The target is a DUF3037 domain-containing protein from Gemmatimonadota.

Target sequence: MSQGTSRGRGPAKAGGGAEGGSGDRPVQYSFAVLRAVPHPYTGEGVDVGVVVHSRPADYLGVRVVSDPAELGRMVGDVDVELLARYLDSCAAIAAGDEDAGPIALLSAPERFHWLTSPRSDVLQCSEVHAGMSADPAAELERIFRAHVHPPGAAEEP

Starting nanobody, numbered sequentially along the chain: EVQLVESGGGVVQPGGSLRLSCAASGFTFSNYIMSWVRQAPGKGPEWVSSILPGGDFGLYADSVKGRFTISRDNSKNTLYLQMNSLRPEDTALYYCARDILGGKPSHFDYSSQGTLVTVSS

Modelled complex:
């Protein structure tokens, strides 16, 4: 669900011109999935966002579900307004927004490391996975659609 | 029940040192970012420092860089702030906070009561 969401500010940068590489050549990236954990005793989490970082492409991006109404339909038993505020802040930190606090002023690799650390009993992060993509920003969108399924949004494998 | 209990405050001369501790219970301490915040008389809260859950990375306000060191011992559920080269402007109520995201007061969901640090000659 990419339309109408104005939070997240989008990725900090789309990759510019490649230096010394072909435009079709995949670059290395890392990603993790942000998970809400409404029932800690079951260990089951609900995927609510994705973080992608590629040092070669100078790219850090985050996509999250930040609408409290959608979050409430997805997770149910957590403080939805608090969760929405945390996810919104994750996107602001990825974008380097000064108003998101001191972490947003760090380098992109440092912000990625910080965003992918475990944070709470309510919001957690998957292990970091590596991949290759010719366009990390497009890859963020593909990973988000594969993992995050808010009700009423178009689903696409 | 989440509890954060700090200690180590007191009166110290300029140039001196203090070590603050914050004992945590009622939650999985090693899953959380932890922060120190201070509030000087007549001022609003000022973020001092934050540390990642693993203890491998700490971040500091410019006003304390090089003088303060944040650390944690996850086996003892305890957060620390080593304060060196203290100045009168460091006088404040210091408290620890469970930090969800980034050292901004709106990102804290629990805070301790605070311990007073007074730096005076």
């Amino acid at each position: 669900m990419s339309q109408g969401t104005s939070r997240g500010r989008g990725p900090a940068k789309a990759g510019g011109g490649a230096e010394g590489g072909s435009g079709d050549r995949p670059v290395q990236y890392s990603f993790a999935v942000l998970r809400a954990v409404p029932h800690p005793y079951t260990g089951e989490g609900v995927d609510v966002g994705v973080v992608v970082h590629s040092r070669p492409a100078d790219y850090l991006g985050v996509r999250v579900v930040s609408d409290p109404a959608e979050l409430g339909r997805m997770v149910g038993d957590v403080d939805v307004e608090l969760l929405a505020r945390y996810l919104d802040s994750c996107a602001a930190i990825a974008a380097g927004d000064e108003d998101a606090g001191p972490i947003a002023l760090l380098s992109a690799p440092e912000r990625f490391h910080w965003l992918t650390s475990p944070r709470s009993d309510v919001l957690q992060c998957s292990e970091v996975h590596a991949g290759m993509s010719a366009d990390p920003a497009a890859e963020l969108e593909r990973i988000f659609r594969a993992h995050v399924h808010p009700p009423g949004a178009a689903e696409e494998p | 029940e989440v509890q954060l209990v700090e200690s180590g405050g007191g009166v110290v001369q300029p140039g001196g040192s203090l070590r603050l501790s914050c004992a945590a219970s009622g939650f999985t301490f090693s899953n959380y970012i932890m922060s120190w915040v201070r509030q000087a008389p007549g001022k609003g809260p000022e973020w001092v420092s934050s540390i990642l859950p693993g203890g491998d990375f700490g971040l500091y306000a410019d006003s304390v860089k090089g003088r303060f060191t944040i650390s944690r011992d996850n086996s003892k559920n305890t957060l620390y702030l080593q304060m060196n080269s203290l100045r009168p402007e460091d006088t404040a109520l210091y408290y620890c906070a469970r930090d969800i995201l980034g050292g901004k007061p709106s990102h804290f969901d629990y805070s301790s009561q605070g311990t007073l640090v007074t730096v005076s000659s």

All structures and outcomes described here were computed rather than measured, with each predicted complex judged at its binding interface.

## Variant 1: positions 33, 57 and 99

The first variant combined p.Ile33Leu, p.Phe57Tyr and p.Asp99Asn in the nanobody, and it came out far behind the starting design in the prediction.

In the starting design, the binder's Ile33 rested against the target's Trp114 and Arg119, its Phe57 lay against target Glu110, and its Asp99 just grazed target Arg119. The mutations looked conservative: a shifted branch point, an added hydroxyl and an acid turned into an amide. Yet the variant could not be placed reliably on the target, so neither its contacts nor the share of each mutation could be established. The starting design remained the baseline, the design on which the next variant was built and against which it was judged.

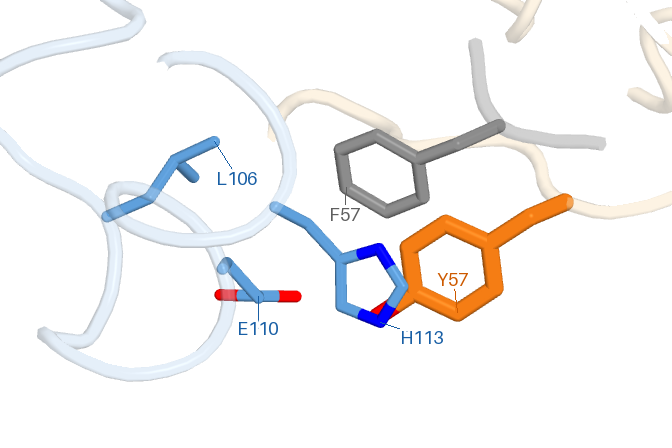
The binder's p.Phe57Tyr near target Leu106, Glu110 and His113, with the old side chain in gray, the new one in orange and target residues in blue. Throughout, dashed lines are the polar contacts of just the one model drawn; the description keeps to bonds found in a majority of the models.

## Variant 2: position 101

With p.Leu101Trp alone, the nanobody was expected to be a weaker binder.

The binder's Leu101 had nestled among the target's Tyr86, Ser89, Cys90, Ile93 and Arg119. Tryptophan is also hydrophobic, but its rigid double ring needs much more room. It may have been too bulky for this spot, although no dependable binding pose emerged to show a clash. Leucine stayed.

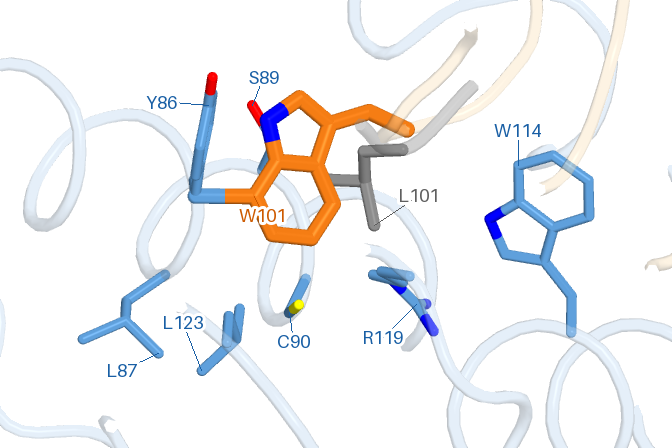
The binder's p.Leu101Trp among target residues including Tyr86, Ser89, Cys90, Trp114 and Arg119.

## Variant 3: position 27

The mutation p.Phe27Tyr left the modelled interface about as good as the baseline's.

Neither phenylalanine nor tyrosine at this binder position made lasting contact with the target. The extra hydroxyl apparently had no partner to gain across the interface and little to disturb. The mutation was not carried forward.

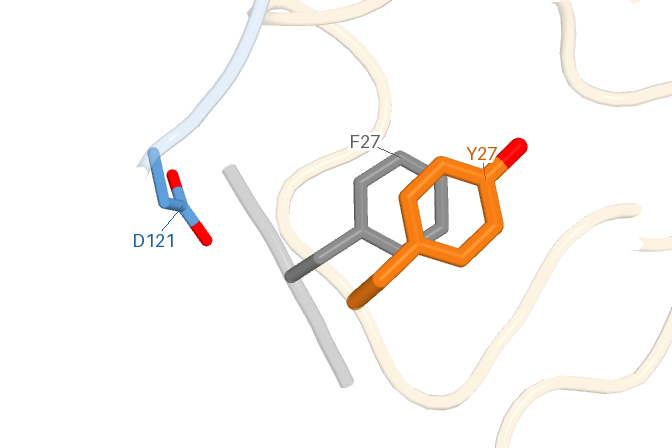
The binder's p.Phe27Tyr, shown with target Asp121.

## Variant 4: positions 28, 101 and 104

When p.Thr28Lys, p.Leu101Phe and p.Lys104Leu were introduced together, the modelled interface deteriorated.

The binder's Thr28 had no consistent partner, but its Leu101 sat in the patch around target Tyr86, and its Lys104 hydrogen-bonded to the backbone of target Asp99. A leucine side chain cannot donate that bond, and phenylalanine at 101 would demand more space. Either could have contributed, but the variant's position on the target was too uncertain to tell. The baseline was unchanged.

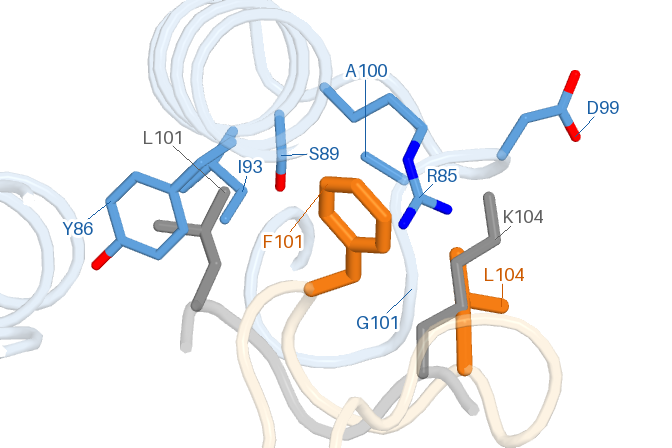
The binder's p.Leu101Phe and p.Lys104Leu with target residues including Arg85, Tyr86, Ser89 and Asp99.

## Variant 5: positions 31, 100 and 109

A variant carrying p.Asn31Trp, p.Ile100Val and p.Asp109His was expected to be a much weaker binder.

In the baseline, the binder's Asn31 formed backbone-to-backbone hydrogen bonds with Arg119 and Ser120 in a target loop. Its Ile100 leaned on target Tyr86, which its Asp109 only brushed. A large tryptophan might have disturbed the backbone pairing, and valine offers less surface for packing than isoleucine. With no trustworthy pose, these remained possibilities, and all three mutations were dropped.

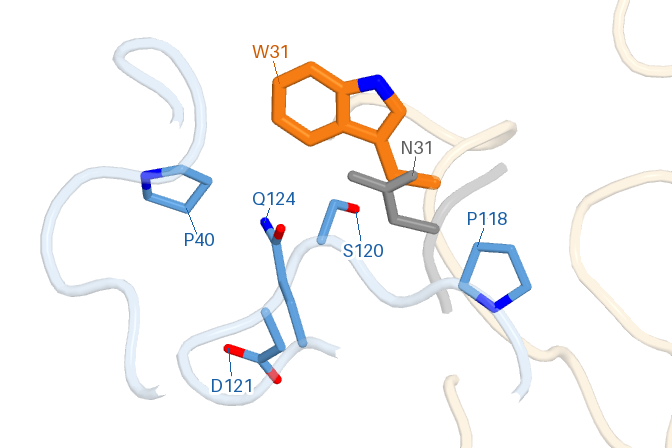
The binder's p.Asn31Trp with target Pro40, Pro118, Ser120, Asp121 and Gln124.

## Variant 6: position 32

After p.Tyr32Ser, the design was roughly level with the baseline in the prediction.

The binder's Tyr32 had lain against target Ser120 and Asp121 and hydrogen-bonded to the backbone of the latter. Serine only skimmed target Arg119. Elsewhere, binder Ile33 lost its packing with target Arg119, as did binder Leu101 with target Ile93. The contacts did not explain why these losses cost so little. The baseline kept its tyrosine.

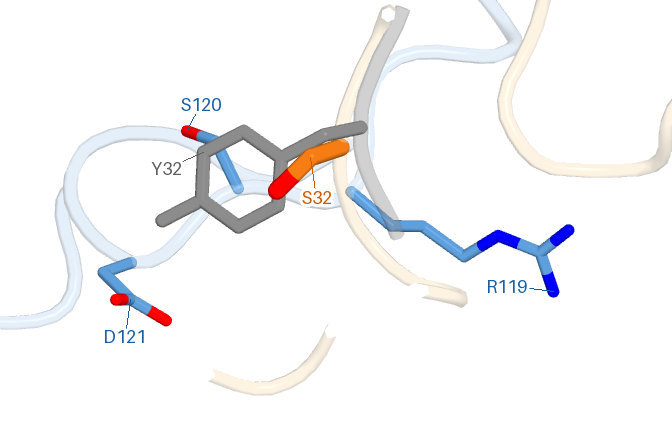
The binder's p.Tyr32Ser beside target Arg119, Ser120 and Asp121.

## Variant 7: position 106

Introducing p.Ser106Arg put the design behind in the prediction.

The binder's Ser106 had used its backbone to hydrogen-bond with target Arg85, a bond that arginine could in principle preserve. However, a long, positively charged side chain near another arginine might cause repulsion or crowding. The prediction settled on no reliable arrangement in which to check this, and serine was retained.

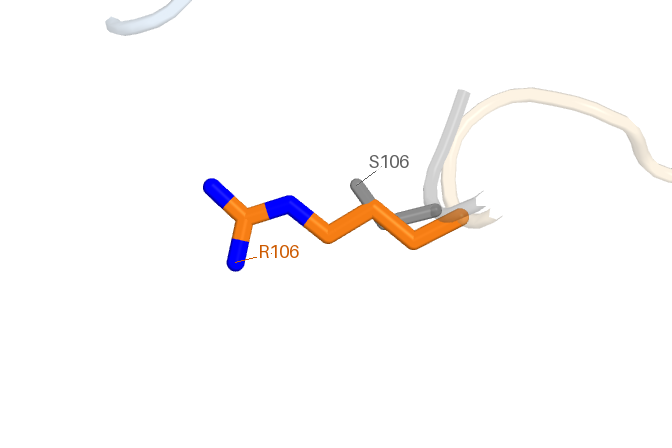
A close view of p.Ser106Arg in the binder, with no target residue near enough to be drawn.

## Variant 8: position 109

With p.Asp109Met, the modelled interface improved.

The binder's Asp109 had made glancing contact with target Tyr86, and Met109 made similarly light contact with target Leu82. The larger change was a shift in the nanobody's pose. Binder Trp47 now packed against target Ile103, binder Leu59 met target Glu110, and binder Gly102 formed a backbone-to-backbone hydrogen bond with target Ile103. In exchange, binder Asp56 lost its hydrogen bond to target His113, while the binder's Leu59 and Leu101 parted from the target's Ile103 and Ile93, respectively.

Replacing a charge with a flexible, nonpolar side chain near hydrophobic target residues may have allowed this new seating, so the benefit was probably indirect. This variant became the baseline.

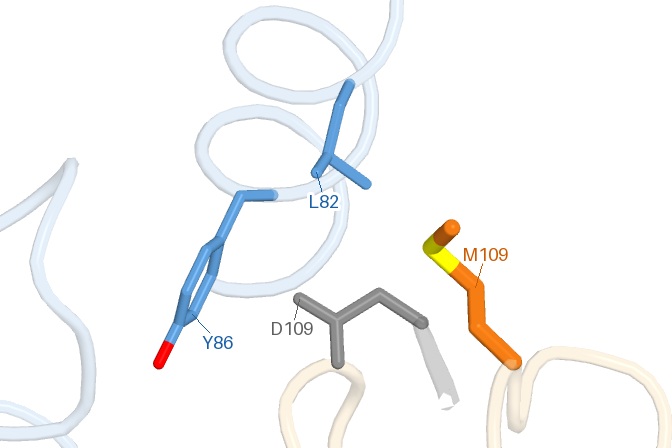
The binder's p.Asp109Met with target Leu82 and Tyr86.

## Variant 9: positions 31, 33 and 101

Adding p.Asn31Val, p.Ile33Leu and p.Leu101Phe to the new baseline gave what was expected to be a weaker binder.

Binder Val31 kept the backbone pairing with target Ser120 and packed against that residue and Asp121, but it lost asparagine's hydrogen bond to Asp121. Binder Leu33 still met target Trp114 but no longer Arg119. Binder Phe101 retained leucine's contacts with target Arg85 and Tyr86 and also reached Leu82. Meanwhile, binder Leu59 traded target Trp114 for Ile103.

The added packing apparently did not make up for what was lost, though no one mutation could be blamed. None was kept.

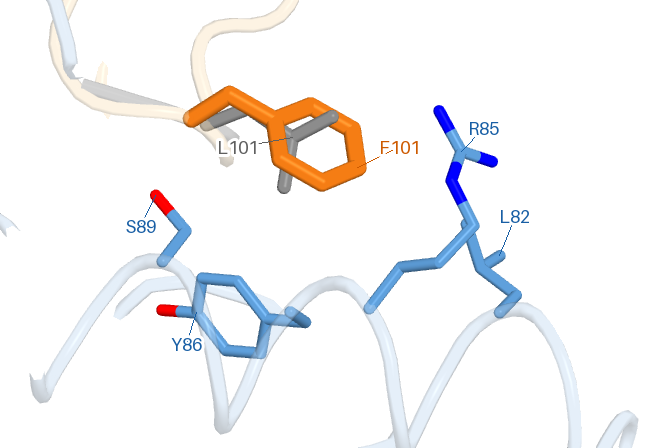
The binder's p.Leu101Phe with target Leu82, Arg85, Tyr86 and Ser89.

## Variant 10: position 55

The p.Gly55Asp variant came out ahead in the prediction.

Glycine, lacking a side chain, had made no persistent contact here. Aspartate formed a hydrogen bond with target His113, the helix residue that binder Asp56 had released when the pose shifted. A carboxylate is a good acceptor for a histidine ring's NH, which plausibly accounted for the gain. Binder Lys104 also picked up packing with target Gly101. Asp55 joined Met109 in the baseline.

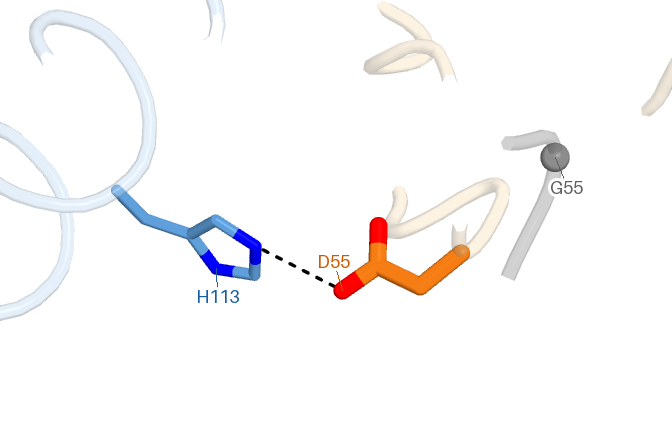
The binder's p.Gly55Asp beside target His113, with the old binder laid onto the new pose.

## Variant 11: position 33

On its own, p.Ile33Leu made the modelled interface deteriorate sharply.

Both isoleucine and leucine packed against target Trp114, and the only contact lost was between binder Lys104 and target Gly101. That hardly explained so large a drop. Isoleucine branches closer to the backbone than leucine, and its shape may simply have fitted better. The result suggested that this mutation had also burdened variants 1 and 9, although those had different backgrounds. Ile33 stayed.

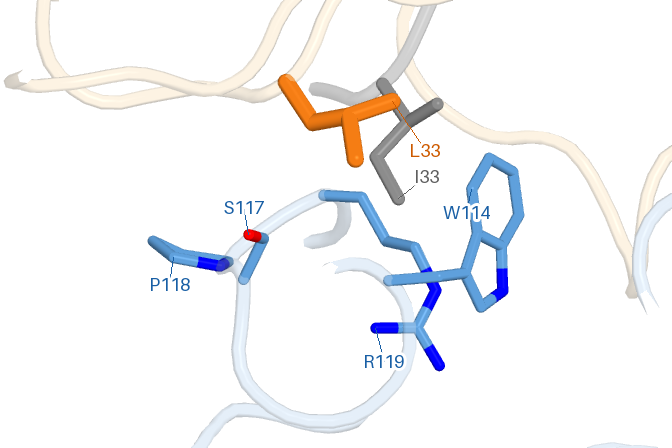
The binder's p.Ile33Leu with target Trp114, Ser117, Pro118 and Arg119.

## Variant 12: position 52

The mutation p.Leu52Ala was expected to produce a weaker binder.

The binder's Leu52 had pressed against target His113, Trp114 and Ser117. Alanine's methyl group scarcely reached His113 and Ser117 and missed Trp114. Binder Ile33 gained packing with target Ser117, but this apparently could not replace leucine's nonpolar bulk. The baseline kept Leu52.

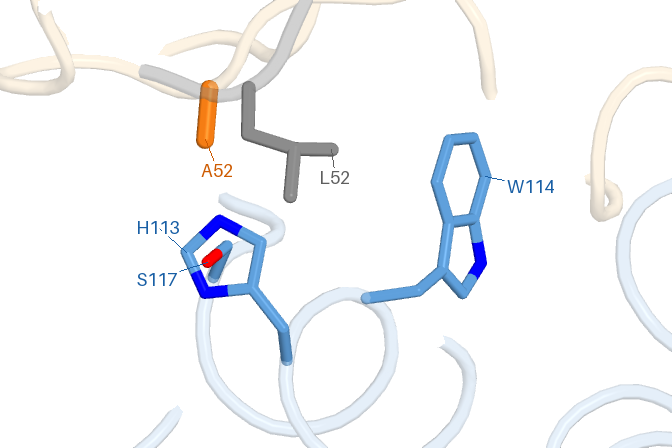
The binder's p.Leu52Ala with target His113, Trp114 and Ser117.

## Variant 13: position 50

With p.Ser50Met, the design fell far behind in the prediction.

The binder's small Ser50 had sat in faint contact with target Ile103 and Trp114. Such hydrophobic neighbours might seem to invite methionine, but the variant had no credible pose. One likely reading is that the longer side chain did not fit, since a light contact need not mean there is space to fill. Serine remained.

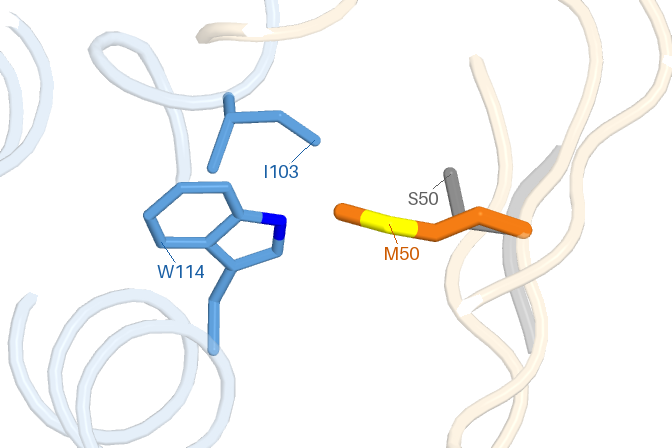
The binder's p.Ser50Met with target Ile103 and Trp114.

## Variant 14: position 59

Following p.Leu59Val, the modelled interface deteriorated.

The binder's Leu59 had spanned target Leu106 and Glu110. Valine, a carbon shorter, held on to Leu106 alone, and binder Leu101 also lost its packing with target Arg85. Reach therefore seemed to matter here as well as hydrophobicity. The mutation was set aside.

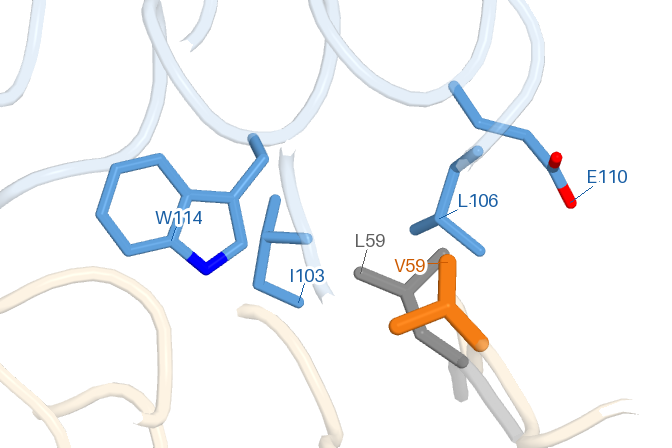
The binder's p.Leu59Val with target Ile103, Leu106, Glu110 and Trp114.

## Variant 15: positions 31, 57 and 107

Together, p.Asn31Gly, p.Phe57Tyr and p.His107Glu yielded what was expected to be a stronger binder.

In this baseline, binder Asn31 only brushed target Arg119 and Ser120. Glycine formed a backbone-to-backbone hydrogen bond with Ser120, perhaps helped by its flexibility. Binder Tyr57 preserved phenylalanine's packing against target His113 and added a hydrogen bond to target Glu110, a natural partner for its hydroxyl. Binder His107 had grazed target Arg85, whereas Glu107 found no stable partner, so there was no salt bridge to credit. Binder Tyr32 lost its packing with target Ser120 and its hydrogen bond to target Asp121.

The new hydrogen bonds could explain the gain, but the individual contributions were not separated. All three mutations were kept.

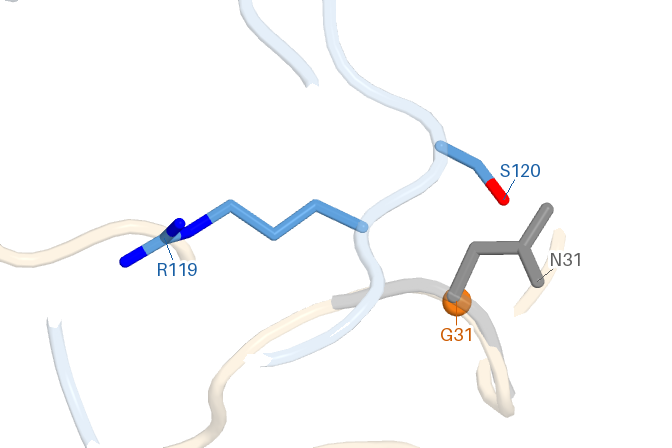
The binder's p.Asn31Gly beside target Arg119 and Ser120.

## What this target wants from a binder

Variant 15 was the best design overall and came out far ahead of the start in the prediction. It carried p.Asn31Gly, p.Gly55Asp, p.Phe57Tyr, p.His107Glu and p.Asp109Met, and its interface was modelled with confidence.

Final sequence: EVQLVESGGGVVQPGGSLRLSCAASGFTFSGYIMSWVRQAPGKGPEWVSSILPGDDYGLYADSVKGRFTISRDNSKNTLYLQMNSLRPEDTALYYCARDILGGKPSEFMYSSQGTLVTVSS

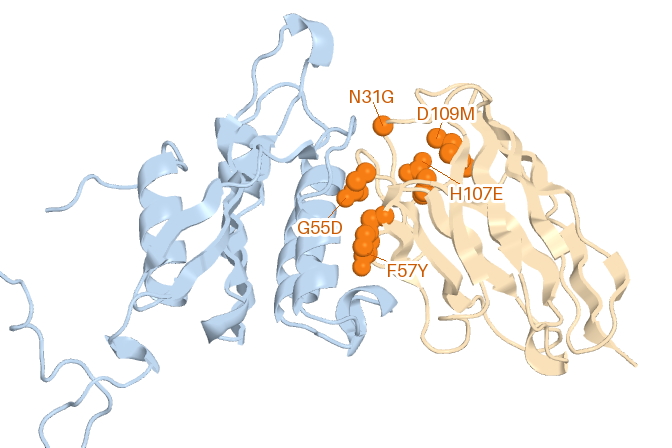
The whole final complex, with the target in pale blue, the binder in pale orange and the side chains that differ from the start as orange spheres.

The predictions favored a closely fitted nonpolar core around the target's Trp114, supplied by the binder's Ile33, Leu52 and Leu59. On its flanks, binder Trp47 covered target Pro102, Ile103 and Leu106, and binder Pro53 lay against target Ser117, Pro118 and Arg119. Binder Leu101 added packing with the target helix bearing Arg85 and Tyr86.

Around that core, they favored well-placed polar groups: an acceptor at binder position 55 for target His113 and, as part of a combined change, a tyrosine at 57 that met both His113 and Glu110. The target's loops were held through their backbone, with binder Gly31 bonded to target Ser120, binder Gly102 to target Ile103 and binder Lys104 to target Asp99. At binder position 109, methionine was preferred to aspartate despite little direct contact, while the single mutations at 27 and 32 made little difference in the starting design.

The predictions argued against shortening the binder's Leu52 or Leu59, enlarging Ser50 to methionine or Leu101 to tryptophan, and placing arginine at 106. They also strongly favored keeping isoleucine at 33, where even its isomer leucine was a poor substitute.